# Mutating a nanobody against a Rhizopus HEPN domain-containing protein

The surface this nanobody covers is mostly helical, a patch of acidic side chains, tyrosines and small hydrophobic residues on a HEPN domain-containing protein from Rhizopus. Every structure and binding outcome here is computed, not measured.

Target: MSFQDKDIRAFEKSFQIAADEMVYAIESQGSIYYRGDFLAASEAVHLCIDQFHDLLHSLKPDKSHIFQLKWSEPLFKLRSRLDSLPSPKDKDN

Starting nanobody: EVQLVESGGGVVQPGGSLRLSCVASRIDVELSRMAWYRQTPGNQRDWLATITPGGIKVYADSVKGRFTVSRDNAKNTVYLQMNSLRPEDTALYYCRDDRSGYWGQGTLVTVSS

Predicted complex (target, then binder):
Amino acid sequence: MSFQDKDIRAFEKSFQIAADEMVYAIESQGSIYYRGDFLAASEAVHLCIDQFHDLLHSLKPDKSHIFQLKWSEPLFKLRSRLDSLPSPKDKDN
Amino acid sequence: EVQLVESGGGVVQPGGSLRLSCVASRIDVELSRMAWYRQTPGNQRDWLATITPGGIKVYADSVKGRFTVSRDNAKNTVYLQMNSLRPEDTALYYCRDDRSGYWGQGTLVTVSS
Repeated sequence: MSFQDKDIRAFEKSFQIAADEMVYAIESQGSIYYRGDFLAASEAVHLCIDQFHDLLHSLKPDKSHIFQLKWSEPLFKLRSRLDSLPSPKDKDN
Repeated sequence: EVQLVESGGGVVQPGGSLRLSCVASRIDVELSRMAWYRQTPGNQRDWLATITPGGIKVYADSVKGRFTVSRDNAKNTVYLQMNSLRPEDTALYYCRDDRSGYWGQGTLVTVSS
């Protein structure tokens, strides 16, 4: 497994983690669990976005183009789903 | 059946530290979303911190920078390290396994001057 293949696999794992965390947040809306679930989903999605951008700049051009084509739309949809979730109520102000 | 046993609570002065433990059985904490909550009389349980299977750690604003969640998979245990404790941190502290929805029985923390 090449150095770049390991980085792509790490991104793929981060995307699956973010998708899983999103399910928890969607399902816990309106409950005492939502604030923690939303924050975990938000952190997971933003880490995934950061890794996506890092890879676009570090991969060789051929791999970067293929990677962008495969992952831009799924990542955009995941981000959009997060943005559509209600902001959690802050109980610790 | 899932069992969660909290320990490590006690009486401490403001500015002090405590480390809470949550020993789990019949689940693997490594594969679980584990969270800490606290409760004062007459109030709902307040979320404090979550550690996910992916290793993401998130905190409520009131404890960020003072509390740290962690786990030891070999001991099947989740921890809450509490530093710079304040009187308002006095509460019954619970761990919860989000997959099963089960709660521990709680451990009492009292911060008094």

Numbering is sequential along each chain, with no antibody scheme. Each variant is built on the baseline, the best design so far, and compared with it.

## R33I

Binder R33, in CDR1, lies against target E21 and Y24 and forms salt bridges with E21 and D37. With R33I, predicted binding is sharply down versus the baseline. The model cannot place this variant reliably, perhaps because isoleucine offers those carboxylates no polar partner.

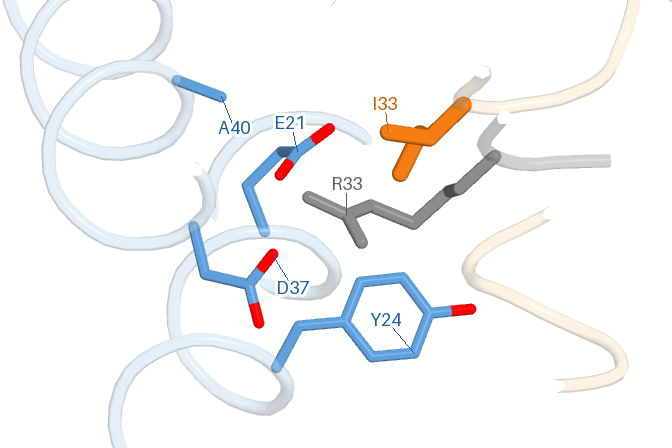
R33I by target E21, Y24, D37 and A40, with the old side chain gray, the new one orange and target residues blue. Dashes in these pictures mark polar contacts in a single prediction; the discussion ignores those that don't recur across predictions.

## Y59R

Binder Y59, in CDR2, only grazes target L39. Y59R is predicted to make little difference to binding. Arginine is just as peripheral, although binder D61 loses its salt bridge to target R35.

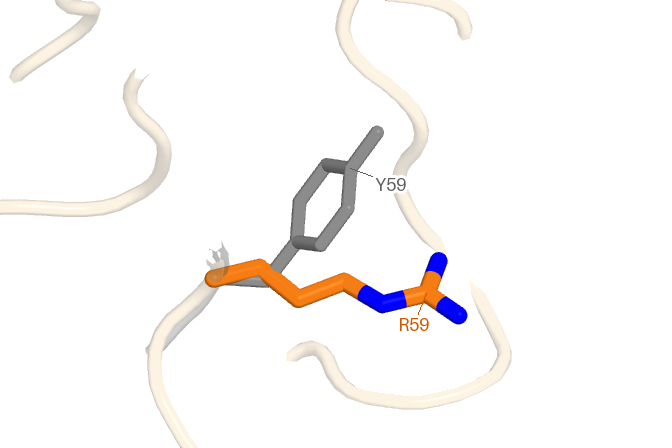
Y59R, with no target residue close enough to draw.

## T52K

Binder T52, in CDR2, rests against target E21. The predicted outcome for T52K is a large loss against the baseline. No dependable complex emerges. Lysine's charge could complement E21, but it may be too long for this spot.

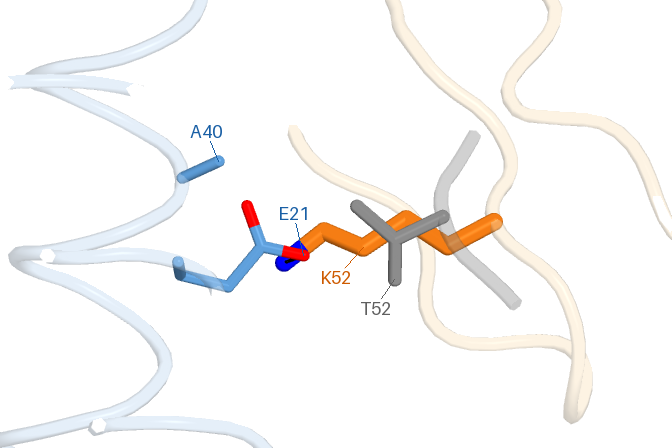
T52K by target E21 and A40.

## R96K

Binder R96, in CDR3, leans on target Y33. R96K puts predicted binding up, and becomes the baseline.

Lysine only brushes Y33. Binder I56 picks up target A40, and binder D98 moves away from the like-charged target D37. Meanwhile the binder's Y37 loses target Y33, and the D61 salt bridge opens. Easing the repulsion may help, but these mixed shifts offer no clear explanation.

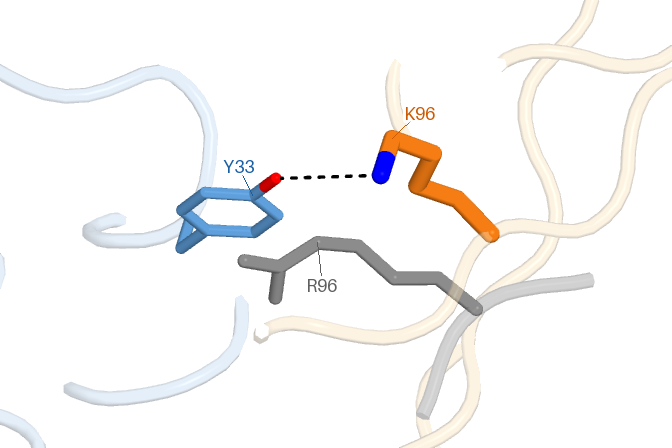
R96K by target Y33.

## T52I

Binder T52 sits against target E21. T52I is predicted to improve binding, and is carried forward.

Isoleucine keeps that contact. Binder Y37 regains target Y33 and binder Q44 meets target I32, while binder I56 and W103 let go of target A40 and I32, respectively. Isoleucine retains threonine's beta branch and adds hydrophobic surface, so it plausibly fills a space that lysine fits poorly.

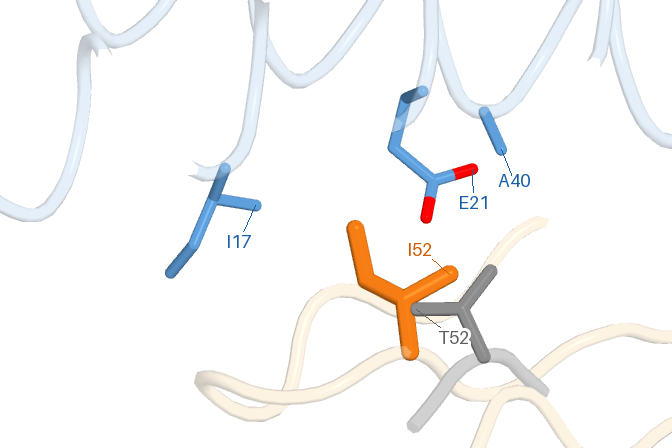
T52I by target I17, E21 and A40.

## I56Y

Binder I56, in CDR2, covers target E43 and A44. For I56Y, the computed outcome is a large loss. Tyrosine hydrogen-bonds to E43's side chain and backbone and touches L47, but leaves A44. The new bonds apparently cannot replace a snug aliphatic fit against the helix.

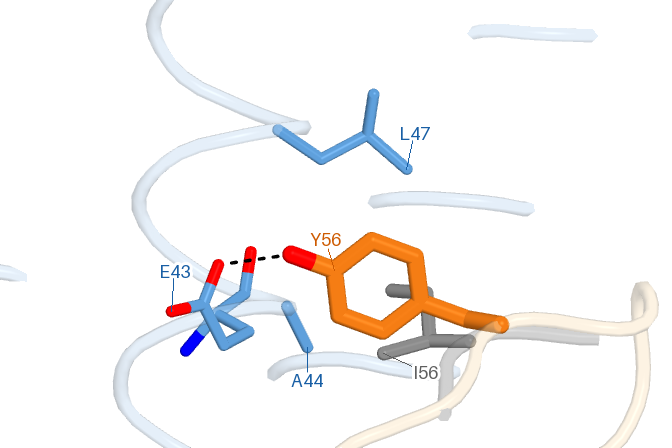
I56Y by target E43, A44 and L47.

## Y59W

Binder Y59 sits at the fringe, near target L39. With Y59W, modelled binding is down versus the baseline. Tryptophan also just skims L39, so the contacts do not explain the drop.

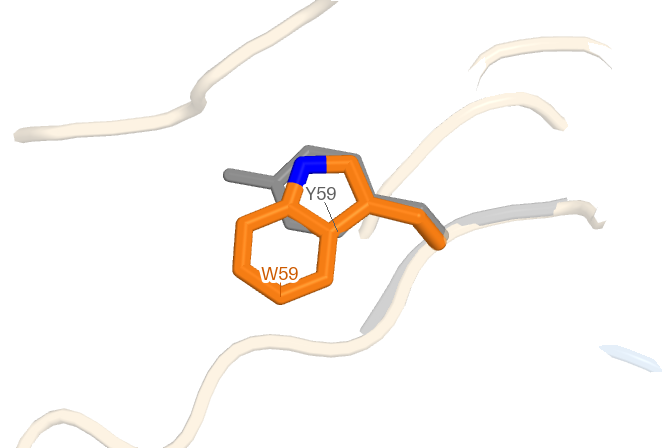
Y59W, with no target residue near enough to show.

## R33Q and D98S

Binder R33 contacts target Y24 and pairs with E21 and D37, while binder D98, in CDR3, again lies near D37's negative charge. Together, R33Q and D98S are predicted to improve binding, and both join the baseline.

Q33 hydrogen-bonds to E21 and D37 and stays against Y24. S98 also meets Y24, and binder P53 reaches target I17. The pair likely removes repulsion while keeping partners for the carboxylates, which isoleucine at 33 cannot supply. Neither mutation is tested alone, so the credit cannot be divided.

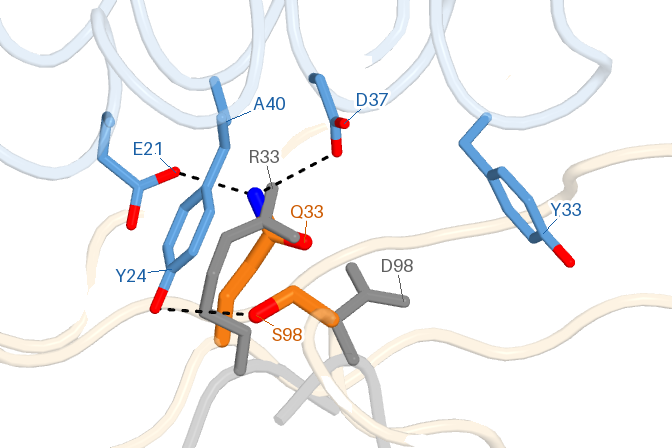
R33Q and D98S by target E21, Y24, Y33 and D37.

## R99I

Binder R99, in CDR3, makes only glancing contact with target Y24. The predicted outcome for R99I is a heavy loss. The variant has no trustworthy placement, which so light a contact does not explain. Arginine's charge may matter near this acidic surface.

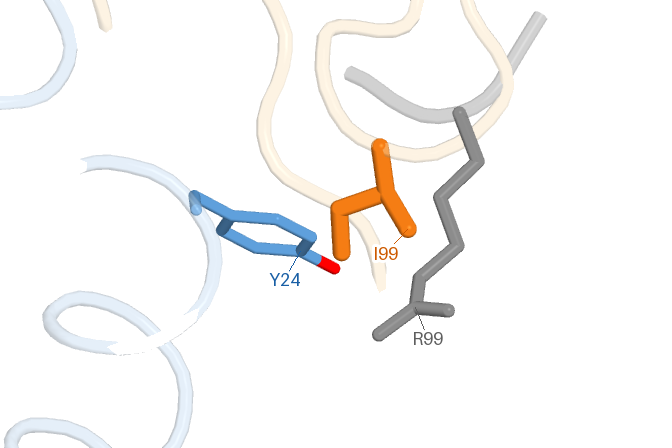
R99I by target Y24, laid onto the baseline's pose.

## R99W

The same binder arginine, at the edge of target Y24, becomes tryptophan. Predicted binding is far down, and the binding mode is uncertain. An aromatic ring seems no better a substitute than isoleucine.

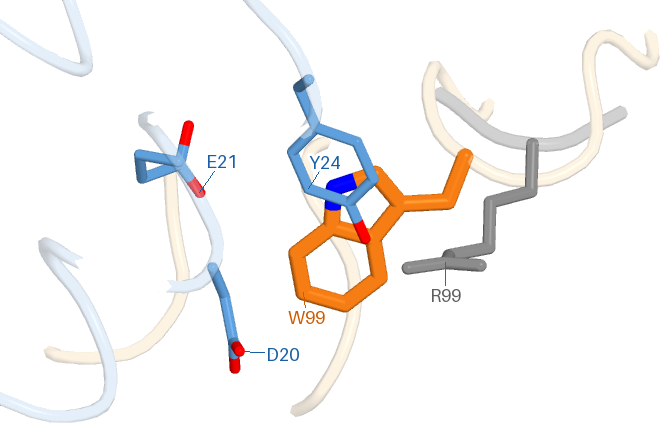
R99W by target D20, E21 and Y24, laid onto the baseline's pose.

## I52F and I56L

In the baseline, binder I52 touches target I17 and E21, and binder I56 spans E43, A44 and L47. I52F with I56L is expected to impair binding severely. The model settles on no convincing arrangement. Phenylalanine may be too bulky or leucine the wrong shape, and either could be responsible.

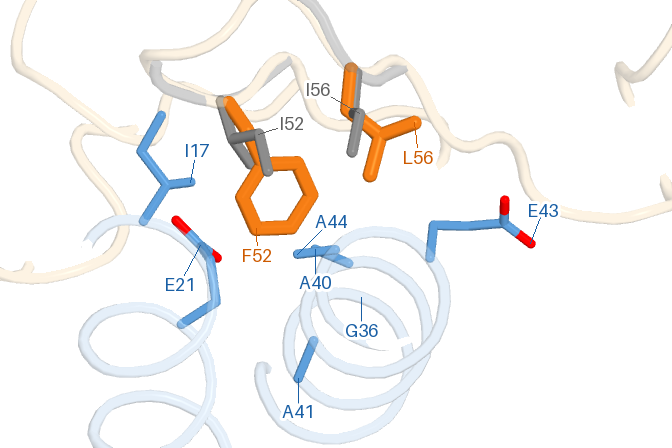
I52F and I56L by target I17, E21, A40, E43 and A44, laid onto the baseline's pose.

## V58L

Binder V58, in CDR2, nestles against target L39, A40 and E43. The computed result for V58L is a large loss.

Leucine keeps A40 and E43 but loses L39. Binder W103 gains a hydrogen bond to target Y33, while binder S98 leaves Y24 and the D61 salt bridge, present again in the baseline, breaks. The longer side chain may be nudging the whole nanobody out of position.

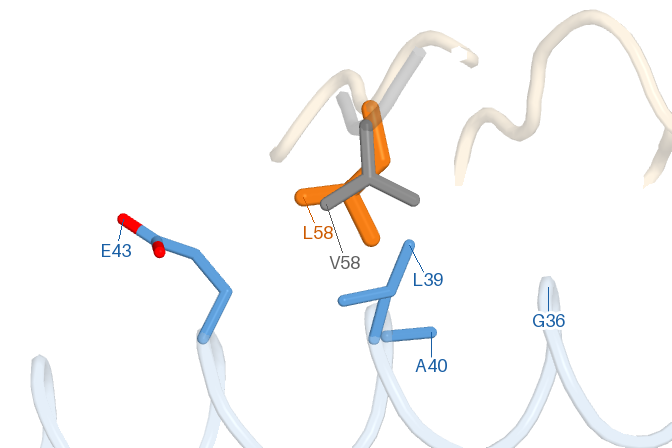
V58L by target G36, L39, A40 and E43.

## P53I

Binder P53, in CDR2, rests on target I17. With P53I, expected binding is down. Isoleucine still touches I17, so the cost may come from losing proline's restraint on the loop.

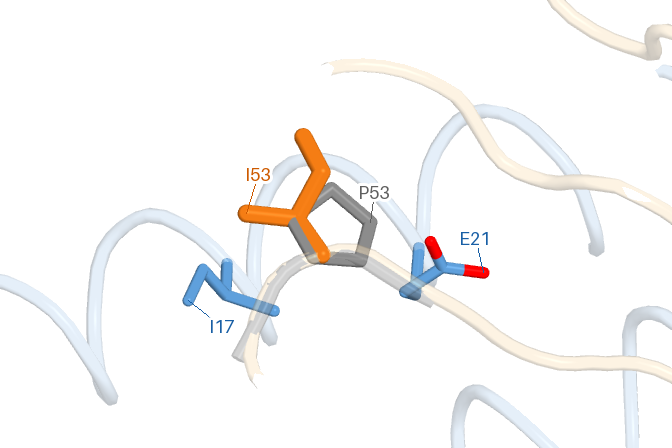
P53I by target I17 and E21.

## I52L and S98A

Binder I52 contacts target I17 and E21, and binder S98 contacts target Y24. I52L with S98A is predicted to impair binding. A98 stays on Y24, while L52 keeps E21 but trades I17 for A40. That shift makes leucine the likelier cause, though this pair alone cannot establish it.

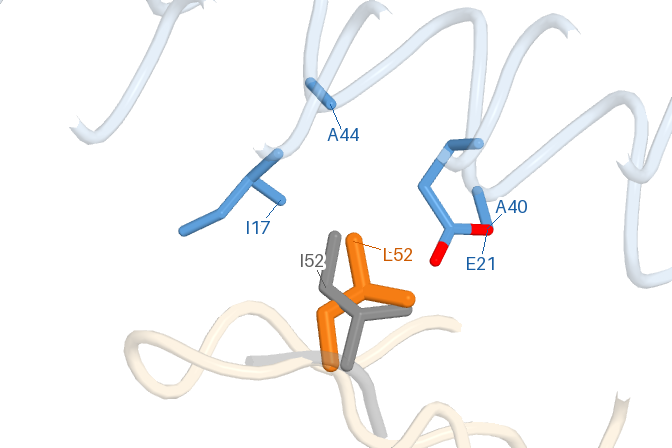
I52L by target I17, E21, A40 and A44.

## R99L

Binder R99, which skims target Y24, now becomes leucine. The predicted outcome is a large loss against the baseline, with no reliable docking. Hydrophobics of different shapes fare alike here, suggesting that arginine's charge or polarity matters.

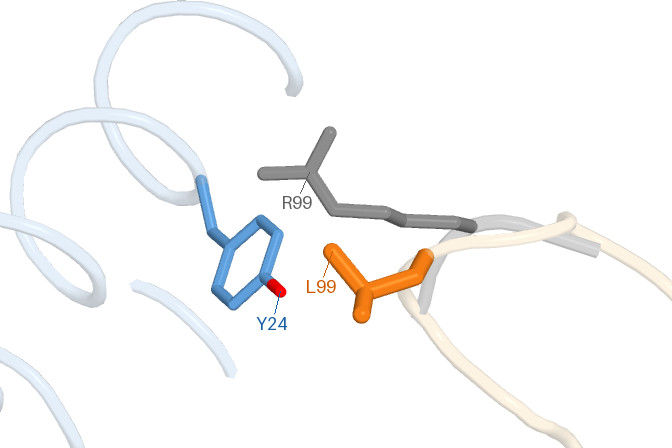
R99L by target Y24, laid onto the baseline's pose.

## P53L and S98D

Binder P53 touches target I17, and binder S98 touches target Y24. With P53L and S98D, computed binding is steeply down, and the complex is poorly defined. Losing proline could loosen CDR2, and aspartate could restore repulsion with target D37, but their effects cannot be separated.

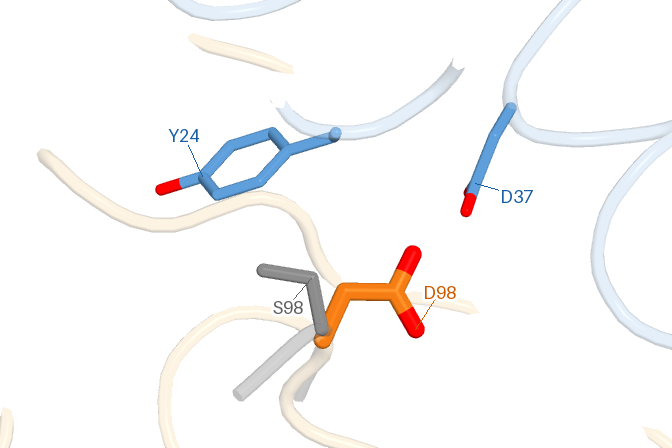
S98D by target Y24 and D37.

## I56M and R99V

Binder I56 lies across target E43, A44 and L47, while binder R99 grazes Y24. I56M with R99V is expected to impair binding badly. No credible placement results. Given the other replacements at 99, valine could account for this, leaving methionine's effect unknown.

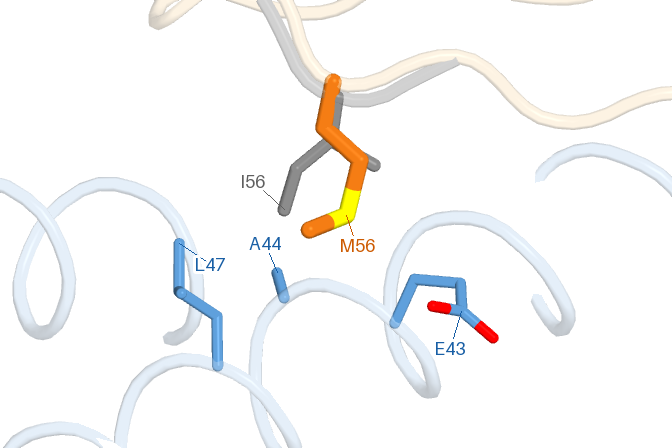
I56M by target E43, A44 and L47, laid onto the baseline's pose.

## S98A

Binder S98, against target Y24, changes on its own this time. The predicted outcome for S98A is a wash, so serine stays. Alanine keeps the Y24 contact, implying that the hydroxyl is dispensable. This also points to I52L as the cause of the earlier pair's decline.

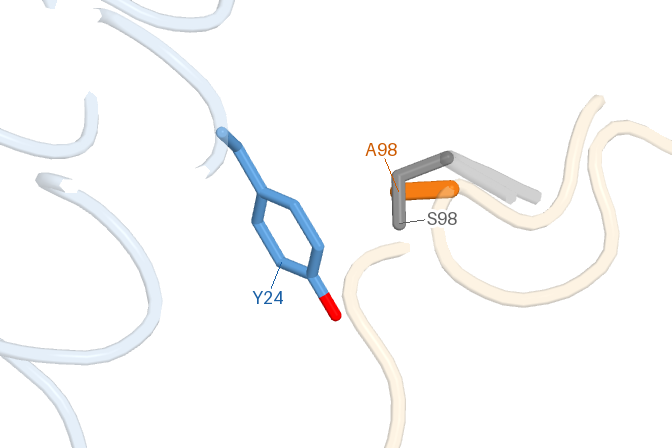
S98A by target Y24.

## P53Y

Binder P53 sits against target I17. With P53Y, predicted binding is far down versus the baseline. Tyrosine touches both I17 and target K13, but binder S98 loses Y24. Extra bulk may displace the nanobody, adding to the likely cost of removing proline.

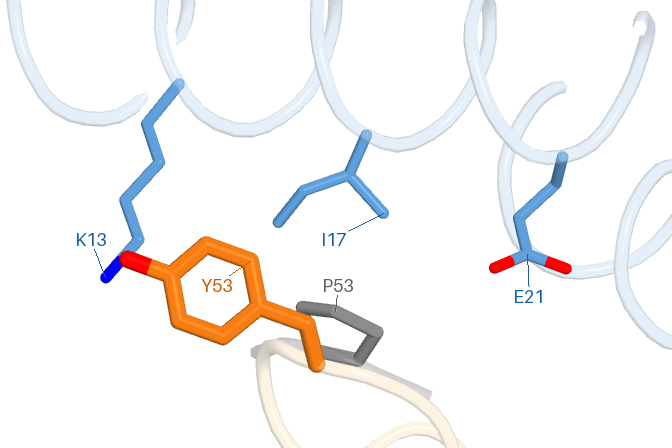
P53Y by target K13, I17 and E21.

## What this target wants from a binder

The best design carries R33Q, T52I, R96K and D98S. It is predicted to bind far better than the starting nanobody, with a confidently modelled interface.

Final nanobody: EVQLVESGGGVVQPGGSLRLSCVASRIDVELSQMAWYRQTPGNQRDWLATIIPGGIKVYADSVKGRFTVSRDNAKNTVYLQMNSLRPEDTALYYCKDSRSGYWGQGTLVTVSS

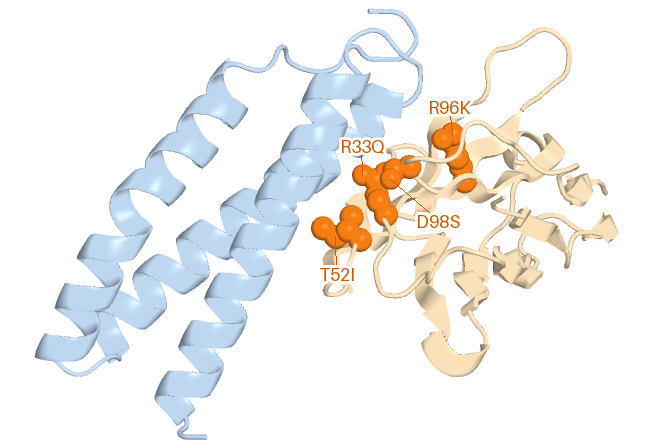
The final complex, with the target pale blue, the binder pale orange and side chains that differ from the start as orange spheres.

The predictions favor compact, closely fitting side chains in CDR2. Binder I52 and P53 cover target I17, with I52 also against E21, while I56 and V58 cover the helical stretch from L39 to L47. Beta-branched hydrophobics suit 52, 56 and 58, and proline suits 53.

Around target E21, Y24 and D37, they favor a hydrogen-bond donor at binder 33 combined with a small, neutral residue at 98: glutamine with serine or alanine. Lysine is preferred to arginine at 96, and R99 is worth keeping despite its slight contact.

The framework contributes too, though its contacts are untested by mutation. Binder Y37 and W103 join K96 around target Y33, and binder W47 covers R35, G36 and L39. Binder D46 and D61 form salt bridges with target K91 and R35, respectively.

The predictions argue against longer or bulkier CDR2 side chains, hydrophobics at binder 33 or 99, and probably an acid at 98. Added contacts alone are a poor guide, since tyrosines at 53 and 56 both make new ones while predicted binding falls sharply.